# Mutating a minibinder against a Kp4 domain protein

The starting design is a 90-residue minibinder that rests its first and third helices and its N-terminal loop against loops of the target, a killer toxin Kp4 domain-containing protein from Heterodermia speciosa. All structures and binding outcomes here are predictions from modelling, not measurements.

Target: MHFTTATILSALAAVPLASGLGINCRGSSGCVGSSSTMRNLQSRMQGVPADAYFSNGEQIICNEHQICVFFQSISGVKRQSAAQLGLNDLVAHGCNICGSDPTEPGNDVSKGQLTVNWVSQTHPTWGYVAD

Starting design: MADEELNEAQELVFAELLKILRKDMRKNRRAFRRAKGKGRARLKEINVRNIMRKVRRKLRRKKKSLSKAERDQILKLMERNARARYDALA

Co-folded model of the target and the binder:
């Protein structure tokens, strides 16, 4: 089999998606939304100041259906750029409503994650977004 | 950017301080959201000053684990965060 270049094979090999064990689109049964829910949260995060820092479990933003963005399993703080990167990763991964993105190398959410999930009570520090 | 990066020890202390800030803001949230104009700006300055007093007191207890430069960087970032969080309550 003669490919004109190894570029096609290299491009396919350069995009391995490690799904299931790390980055994921899981969430509670309360994760009810549309194909735009995650993208709306992603866009709203752009309005959170770049100098903002967040603690573990702090709800950053929420939509009108109690779906919130927060870090889990981190030991210190994360700043706005880390939350934005996490949401960007979740959108690129194909998560429409809920999901979790690892904050550390190694694709392992148990070592820290940016989480989008339903919560029983909303307390978003940085406000709400329409879904 | 590098000037505002916190090391691991600073991040742990900063996380403690953010808990104090969040608790204090919950107590002041209703009054602040009802205030308008110059009264709102005054309340912001009072509330930020009060929080920073608590933050400075807590940081004095960290002199053995954090350098003065490390504590000063935390102070700067904590005040910026307190102000930004009050601005977001609009």
């Amino acid at each position: 089999m003669h490919f004109t270049t190894a570029t096609i094979l290299s491009a396919l090999a350069a995009v391995p998606l490690a799904s299931g064990l790390g980055i994921n689109c899981r969430g509670s049964s309360g994760c009810v939304g549309s194909s735009s829910t995650m993208r709306n949260l992603q866009s709203r995060m752009q309005g959170v100041p770049a100098d903002a820092y967040f603690s573990n479990g702090e709800q950053i933003i929420c939509n009108e259906h109690q779906i919130c963005v927060f870090f889990q399993s981190i030991s210190g703080v994360k700043r706005q750029s880390a939350a934005q990167l996490g949401l960007n990763d979740l959108v690129a991964h194909g998560c429409n409503i809920c999901g979790s993105d690892p904050t550390e190398p190694g694709n392992d959410v148990s070592k820290g994650q940016l989480t989008v999930n339903w919560v029983s009570q909303t307390h978003p520090t940085w406000g709400y977004v329409a879904d | 950017m590098a000037d505002e990066e916190l090391n691991e020890a600073q991040e742990l202390v900063f996380a403690e301080l953010l808990k104090i800030l969040r608790k204090d803001m919950r107590k002041n949230r209703r009054a602040f959201r009802r205030a308008k104009g110059k009264g709102r700006a005054r309340l912001k300055e009072i509330n930020v000053r009060n929080i920073m007093r608590k933050v400075r007191r807590k940081l004095r207890r960290k002199k053995k684990s954090l350098s003065k430069a490390e504590r000063d960087q935390i102070l700067k970032l904590m005040e910026r965060n307190a102000r930004a969080r009050y601005d977001a309550l609009a």

Binder residues from both helices surround target Tyr53, while helix 1 also covers target Ser75 to Val77 and helix 3 reaches target Trp126. Each trial is compared with the parent sequence, the best design so far. Residues belong to the binder unless marked as the target's.

## Leu12 to Tyr, Arg85 to Phe

What do tyrosine in place of Leu12 and phenylalanine in place of Arg85 do to binding?

Prediction: They are expected to diminish it. In helix 3, Arg85 hydrogen-bonds to the target's Tyr53 backbone and forms a salt bridge with target Glu58. Phenylalanine can do neither and only packs against target Trp126. In helix 1, Tyr12 loosens contact with target Ser75, so either mutation may contribute.

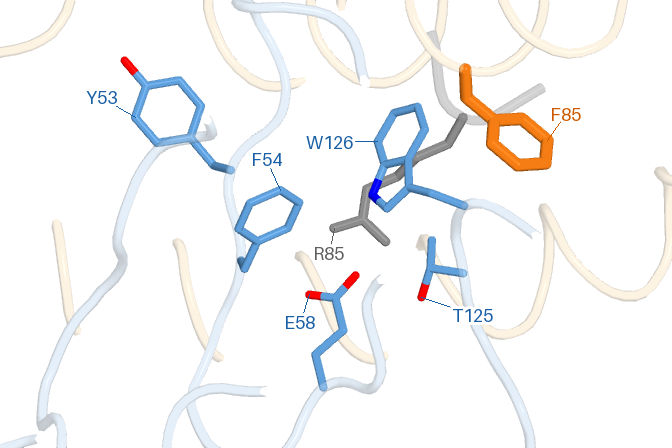
Phenylalanine (orange, new) in place of Arg85 (gray, old), with target Tyr53, Glu58 and Trp126 (blue). The close-ups each come from a single predicted structure, whose polar contacts are dashed; the discussion ignores those that don't recur across predictions.

## Phe14 to Trp, Arg22 to Leu

Could tryptophan in place of Phe14 and leucine in place of Arg22 weaken the interaction?

Prediction: Yes, they likely weaken it greatly. Both sit in helix 1. Leu22 cannot keep arginine's hydrogen bond to target Ser55. Trp14 still meets target Tyr53 and Val77, but Leu18 and Leu77 lose target Tyr53, suggesting disturbed packing.

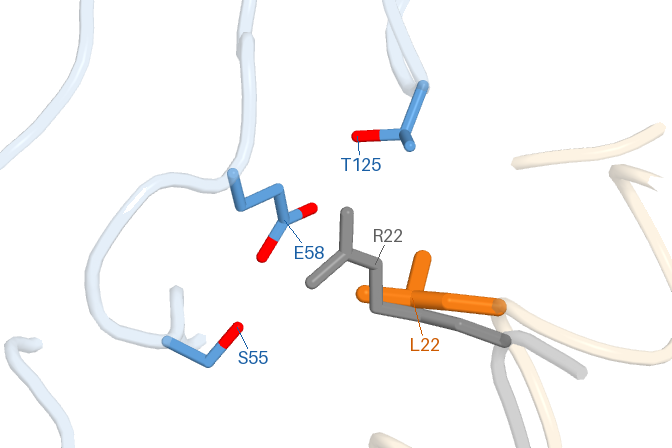
Leucine in place of Arg22, with target Ser55, Glu58 and Thr125.

## Asn81 to Ile

With isoleucine in place of Asn81, does the binder attach better?

Prediction: No, it should attach far less well. From helix 3, Asn81 hydrogen-bonds to the backbone of target Asp51 and Tyr53. Isoleucine's side chain cannot, which probably explains why the model finds no reliable pose.

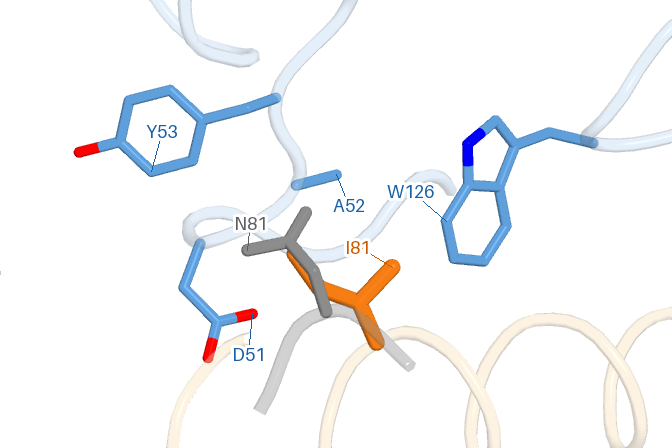
Isoleucine in place of Asn81, with target Asp51, Ala52 and Tyr53.

## Glu11 to Gln, Phe14 to Trp

Glutamine in place of Glu11 and tryptophan in place of Phe14: gain, loss or wash?

Prediction: A large loss. Both original helix 1 residues lie against target Val77. The variant's placement is uncertain, so contacts cannot assign a cause, though Trp14 now features in another poor result.

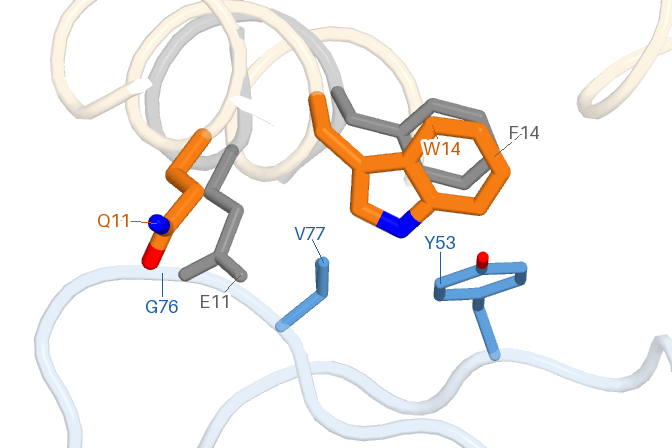
Glutamine in place of Glu11 and tryptophan in place of Phe14, laid onto the parent's pose beside target Tyr53 and Val77.

## Asp3 to Phe, Glu11 to Pro

Do phenylalanine in place of Asp3 and proline in place of Glu11 raise or lower affinity?

Prediction: Modelled affinity rises, and both carry forward. Loop position 3 has no lasting contact either way, and Pro11 only grazes target Gly76 and Val77. Elsewhere, Arg22 gains a hydrogen bond to the target's Asn56 backbone. Removing a charge beside hydrophobic target Val77 may help, but neither mutation is isolated.

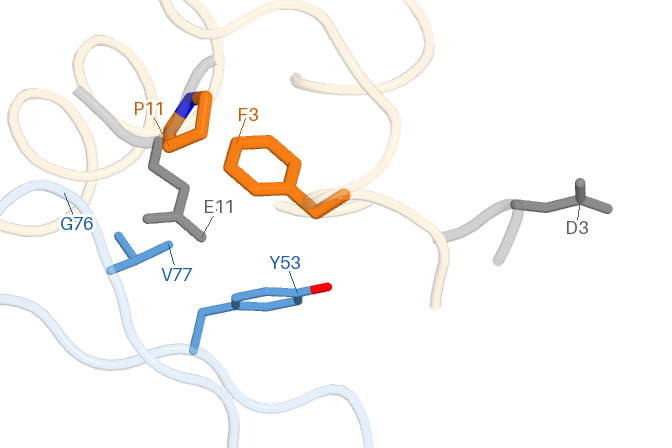
Phenylalanine in place of Asp3 and proline in place of Glu11, with target Gly76 and Val77.

## Ala84 to Ile

How does isoleucine in place of Ala84 affect binding?

Prediction: Favourably; modelled binding improves, and Ile84 joins the parent sequence. From helix 3, alanine reaches only target Trp126. Isoleucine also reaches target Pro49 and Ala52, apparently filling a hydrophobic gap.

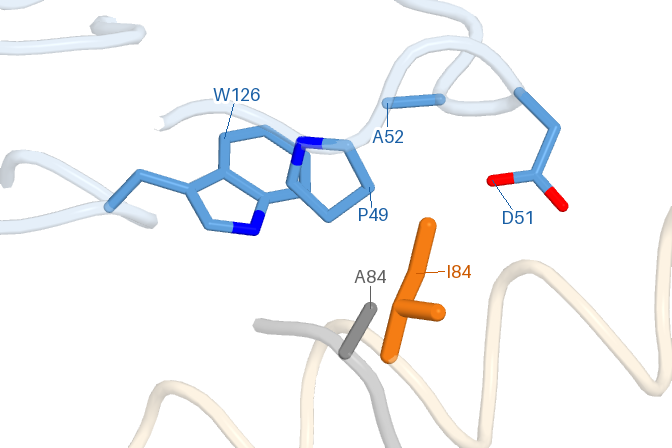
Isoleucine in place of Ala84, with target Pro49, Ala52 and Trp126.

## Met1 to Lys, Glu4 to Gln

What effect should lysine in place of Met1 and glutamine in place of Glu4 have?

Prediction: They are expected to diminish binding sharply. In the N-terminal loop, Glu4's faint contact with target Arg79 disappears, and previously free position 1 now brushes it. A more positive loop may suit that arginine poorly. Phe14 also loses target Tyr53.

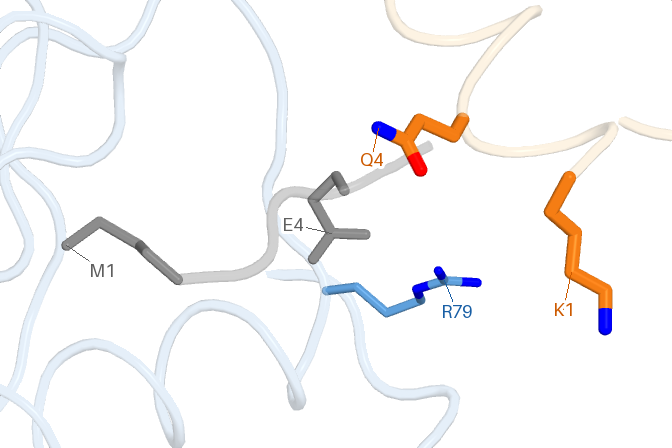
Lysine in place of Met1 and glutamine in place of Glu4 near target Arg79, with the old binder laid onto the new pose.

## Leu12 to Arg, Asn81 to Glu

Could arginine in place of Leu12 and glutamate in place of Asn81 weaken the interaction?

Prediction: Yes, probably by a lot. Arg12 scarcely reaches target Ser75. Glu81 hydrogen-bonds to the target's Tyr53 backbone but loses the bond to target Asp51, plausibly because charged glutamate cannot donate one as asparagine does.

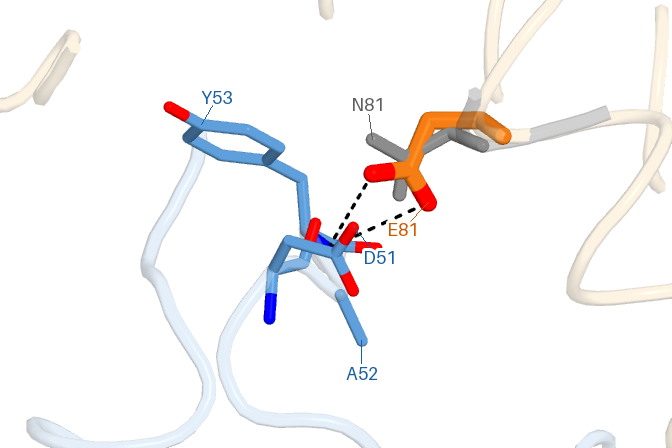
Glutamate in place of Asn81, with target Asp51, Ala52 and Tyr53.

## Leu77 to Lys, Arg85 to Ser

Does the binder attach better with lysine in place of Leu77 and serine in place of Arg85?

Prediction: No, it should attach far less well, and no dependable pose emerges. Helix 3 trades a hydrophobic partner of target Tyr53 for a charge, and gives up its salt bridge to target Glu58. Either could be responsible.

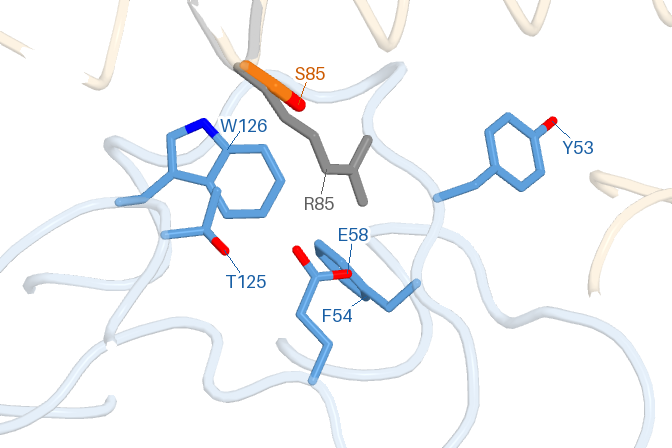
Serine in place of Arg85, laid onto the parent's pose beside target Tyr53, Glu58 and Trp126.

## Leu12 to Arg, Arg80 to His

Arginine in place of Leu12 and histidine in place of Arg80: gain, loss or wash?

Prediction: Roughly a wash, so the parent sequence stays. In helix 3, His80 swaps a salt bridge with target Asp51 for a hydrogen bond. Arg12 again only skims target Ser75. Its apparent tolerance here suggests that Glu81 drove the earlier loss.

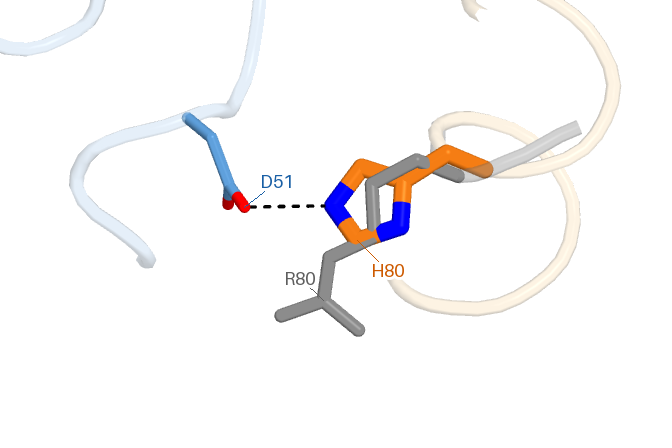
Histidine in place of Arg80, with target Asp51.

## Phe14 to Trp

Does tryptophan in place of Phe14, on its own, raise or lower affinity?

Prediction: Modelled affinity falls steeply. Phenylalanine touches both target Tyr53 and Val77, whereas tryptophan keeps only target Val77. The larger ring probably fits poorly here, consistent with both earlier trials containing it.

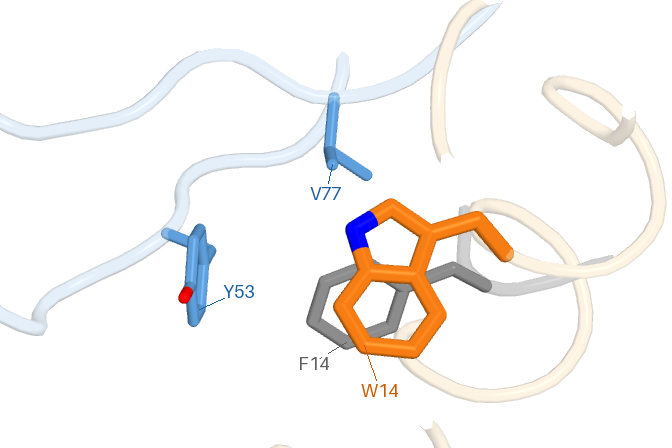
Tryptophan in place of Phe14, with target Tyr53 and Val77.

## Pro11 to Ile, Arg22 to Lys

How do isoleucine in place of Pro11 and lysine in place of Arg22 affect binding?

Prediction: Favourably; computed binding improves, and both enter the parent sequence. Ile11 settles against target Gly76 and Val77, which proline only grazes. Lys22 keeps the hydrogen bond to target Ser55 and adds a salt bridge with target Glu58. Either or both may help.

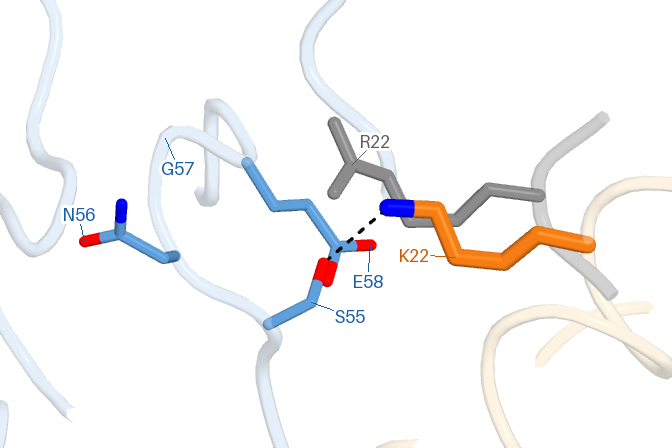
Lysine in place of Arg22, with target Ser55 and Glu58.

## Leu18 to Tyr, Arg80 to Gln

What should tyrosine in place of Leu18 and glutamine in place of Arg80 do?

Prediction: They are expected to diminish binding greatly. In helix 1, Tyr18 leaves target Phe54 and hydrogen-bonds to the target's Tyr53 backbone, possibly displacing Arg85, which loses its own bond there. Neutral Gln80 forfeits the salt bridge with target Asp51, and Lys22 loses its bridge to target Glu58.

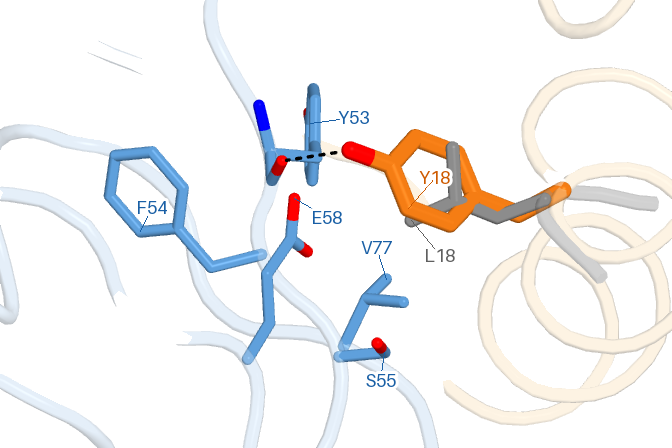
Tyrosine in place of Leu18, with target Tyr53, Phe54 and Ser55.

## Phe3 to Arg

Could arginine in place of Phe3 weaken the interaction?

Prediction: Unlikely; it should stay similar, and Phe3 remains. Phe3 now lies against target Arg79, which Arg3 only brushes, and Glu5 loses its salt bridge there. These loop contacts seem to matter little.

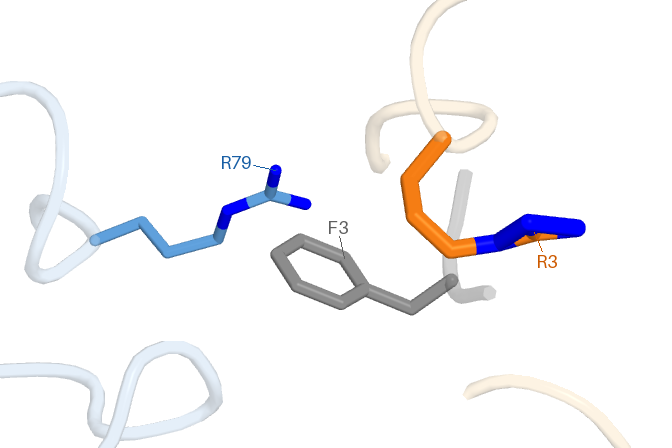
Arginine in place of Phe3 near target Arg79, with the old binder laid onto the new pose.

## Asn81 to Thr

With threonine in place of Asn81, does the binder attach better?

Prediction: No, it should attach much less well. Threonine is polar but shorter, and apparently cannot reach the backbone of target Asp51 and Tyr53 as asparagine does. It makes no consistent target contact.

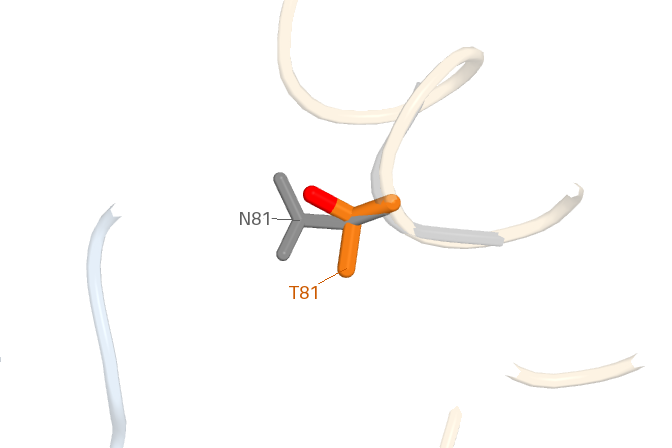
Threonine in place of Asn81, with the old binder laid onto the new pose and no target residue close enough to draw.

## Leu77 to Met, Ile84 to Val

Methionine in place of Leu77 and valine in place of Ile84: gain, loss or wash?

Prediction: A large loss. Met77 still contacts target Tyr53, but the shorter Val84 keeps target Pro49 while losing target Ala52 and Trp126. Asn81 also loses its bond to target Tyr53. An underfilled gap is plausible, though Met77 may contribute.

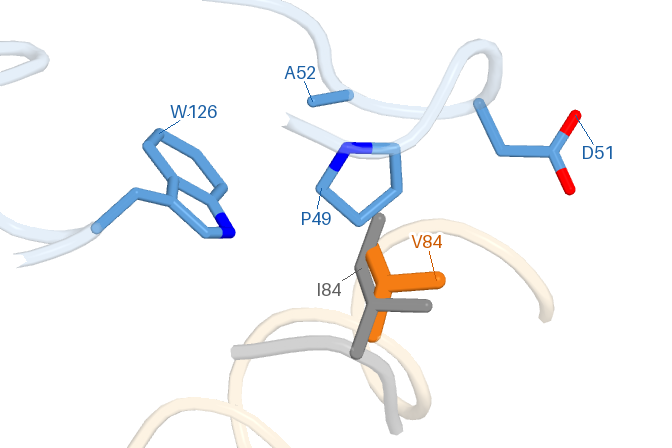
Valine in place of Ile84, with target Pro49, Ala52 and Trp126.

## What this target wants

The best design carries Phe3, Ile11, Lys22 and Ile84. It has a confidently modelled interface and is predicted to bind far better than the starting design.

Final design: MAFEELNEAQILVFAELLKILKKDMRKNRRAFRRAKGKGRARLKEINVRNIMRKVRRKLRRKKKSLSKAERDQILKLMERNARIRYDALA

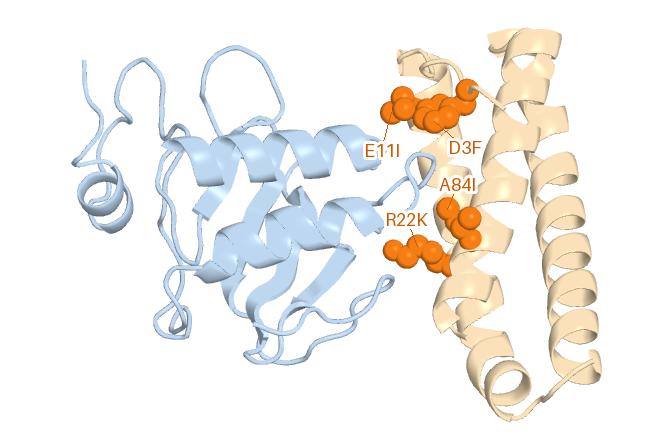
The final complex, with the target pale blue, the binder pale orange and side chains that differ from the start as orange spheres.

The predictions favor precise polar contacts flanked by well-fitted hydrophobic side chains. Asn81 bonds to the backbone of target Asp51 and Tyr53, and Phe14 spans target Tyr53 and Val77. Ile84 fills the space by target Pro49, Ala52 and Trp126. With less certainty, because their mutations come paired, the predictions favor Arg85 and Lys22 beside target Glu58, a hydrogen-bond donor at 80 for target Asp51, isoleucine at 11, and leucine at 18 and 77. Positions 3 and 12 appear more tolerant.

They argue against tryptophan at 14 and against isoleucine, threonine or probably glutamate at 81. Removing the positive charge at 22 or 85, shrinking Ile84, or combining Lys1 with Gln4 also accompanies weaker predicted binding.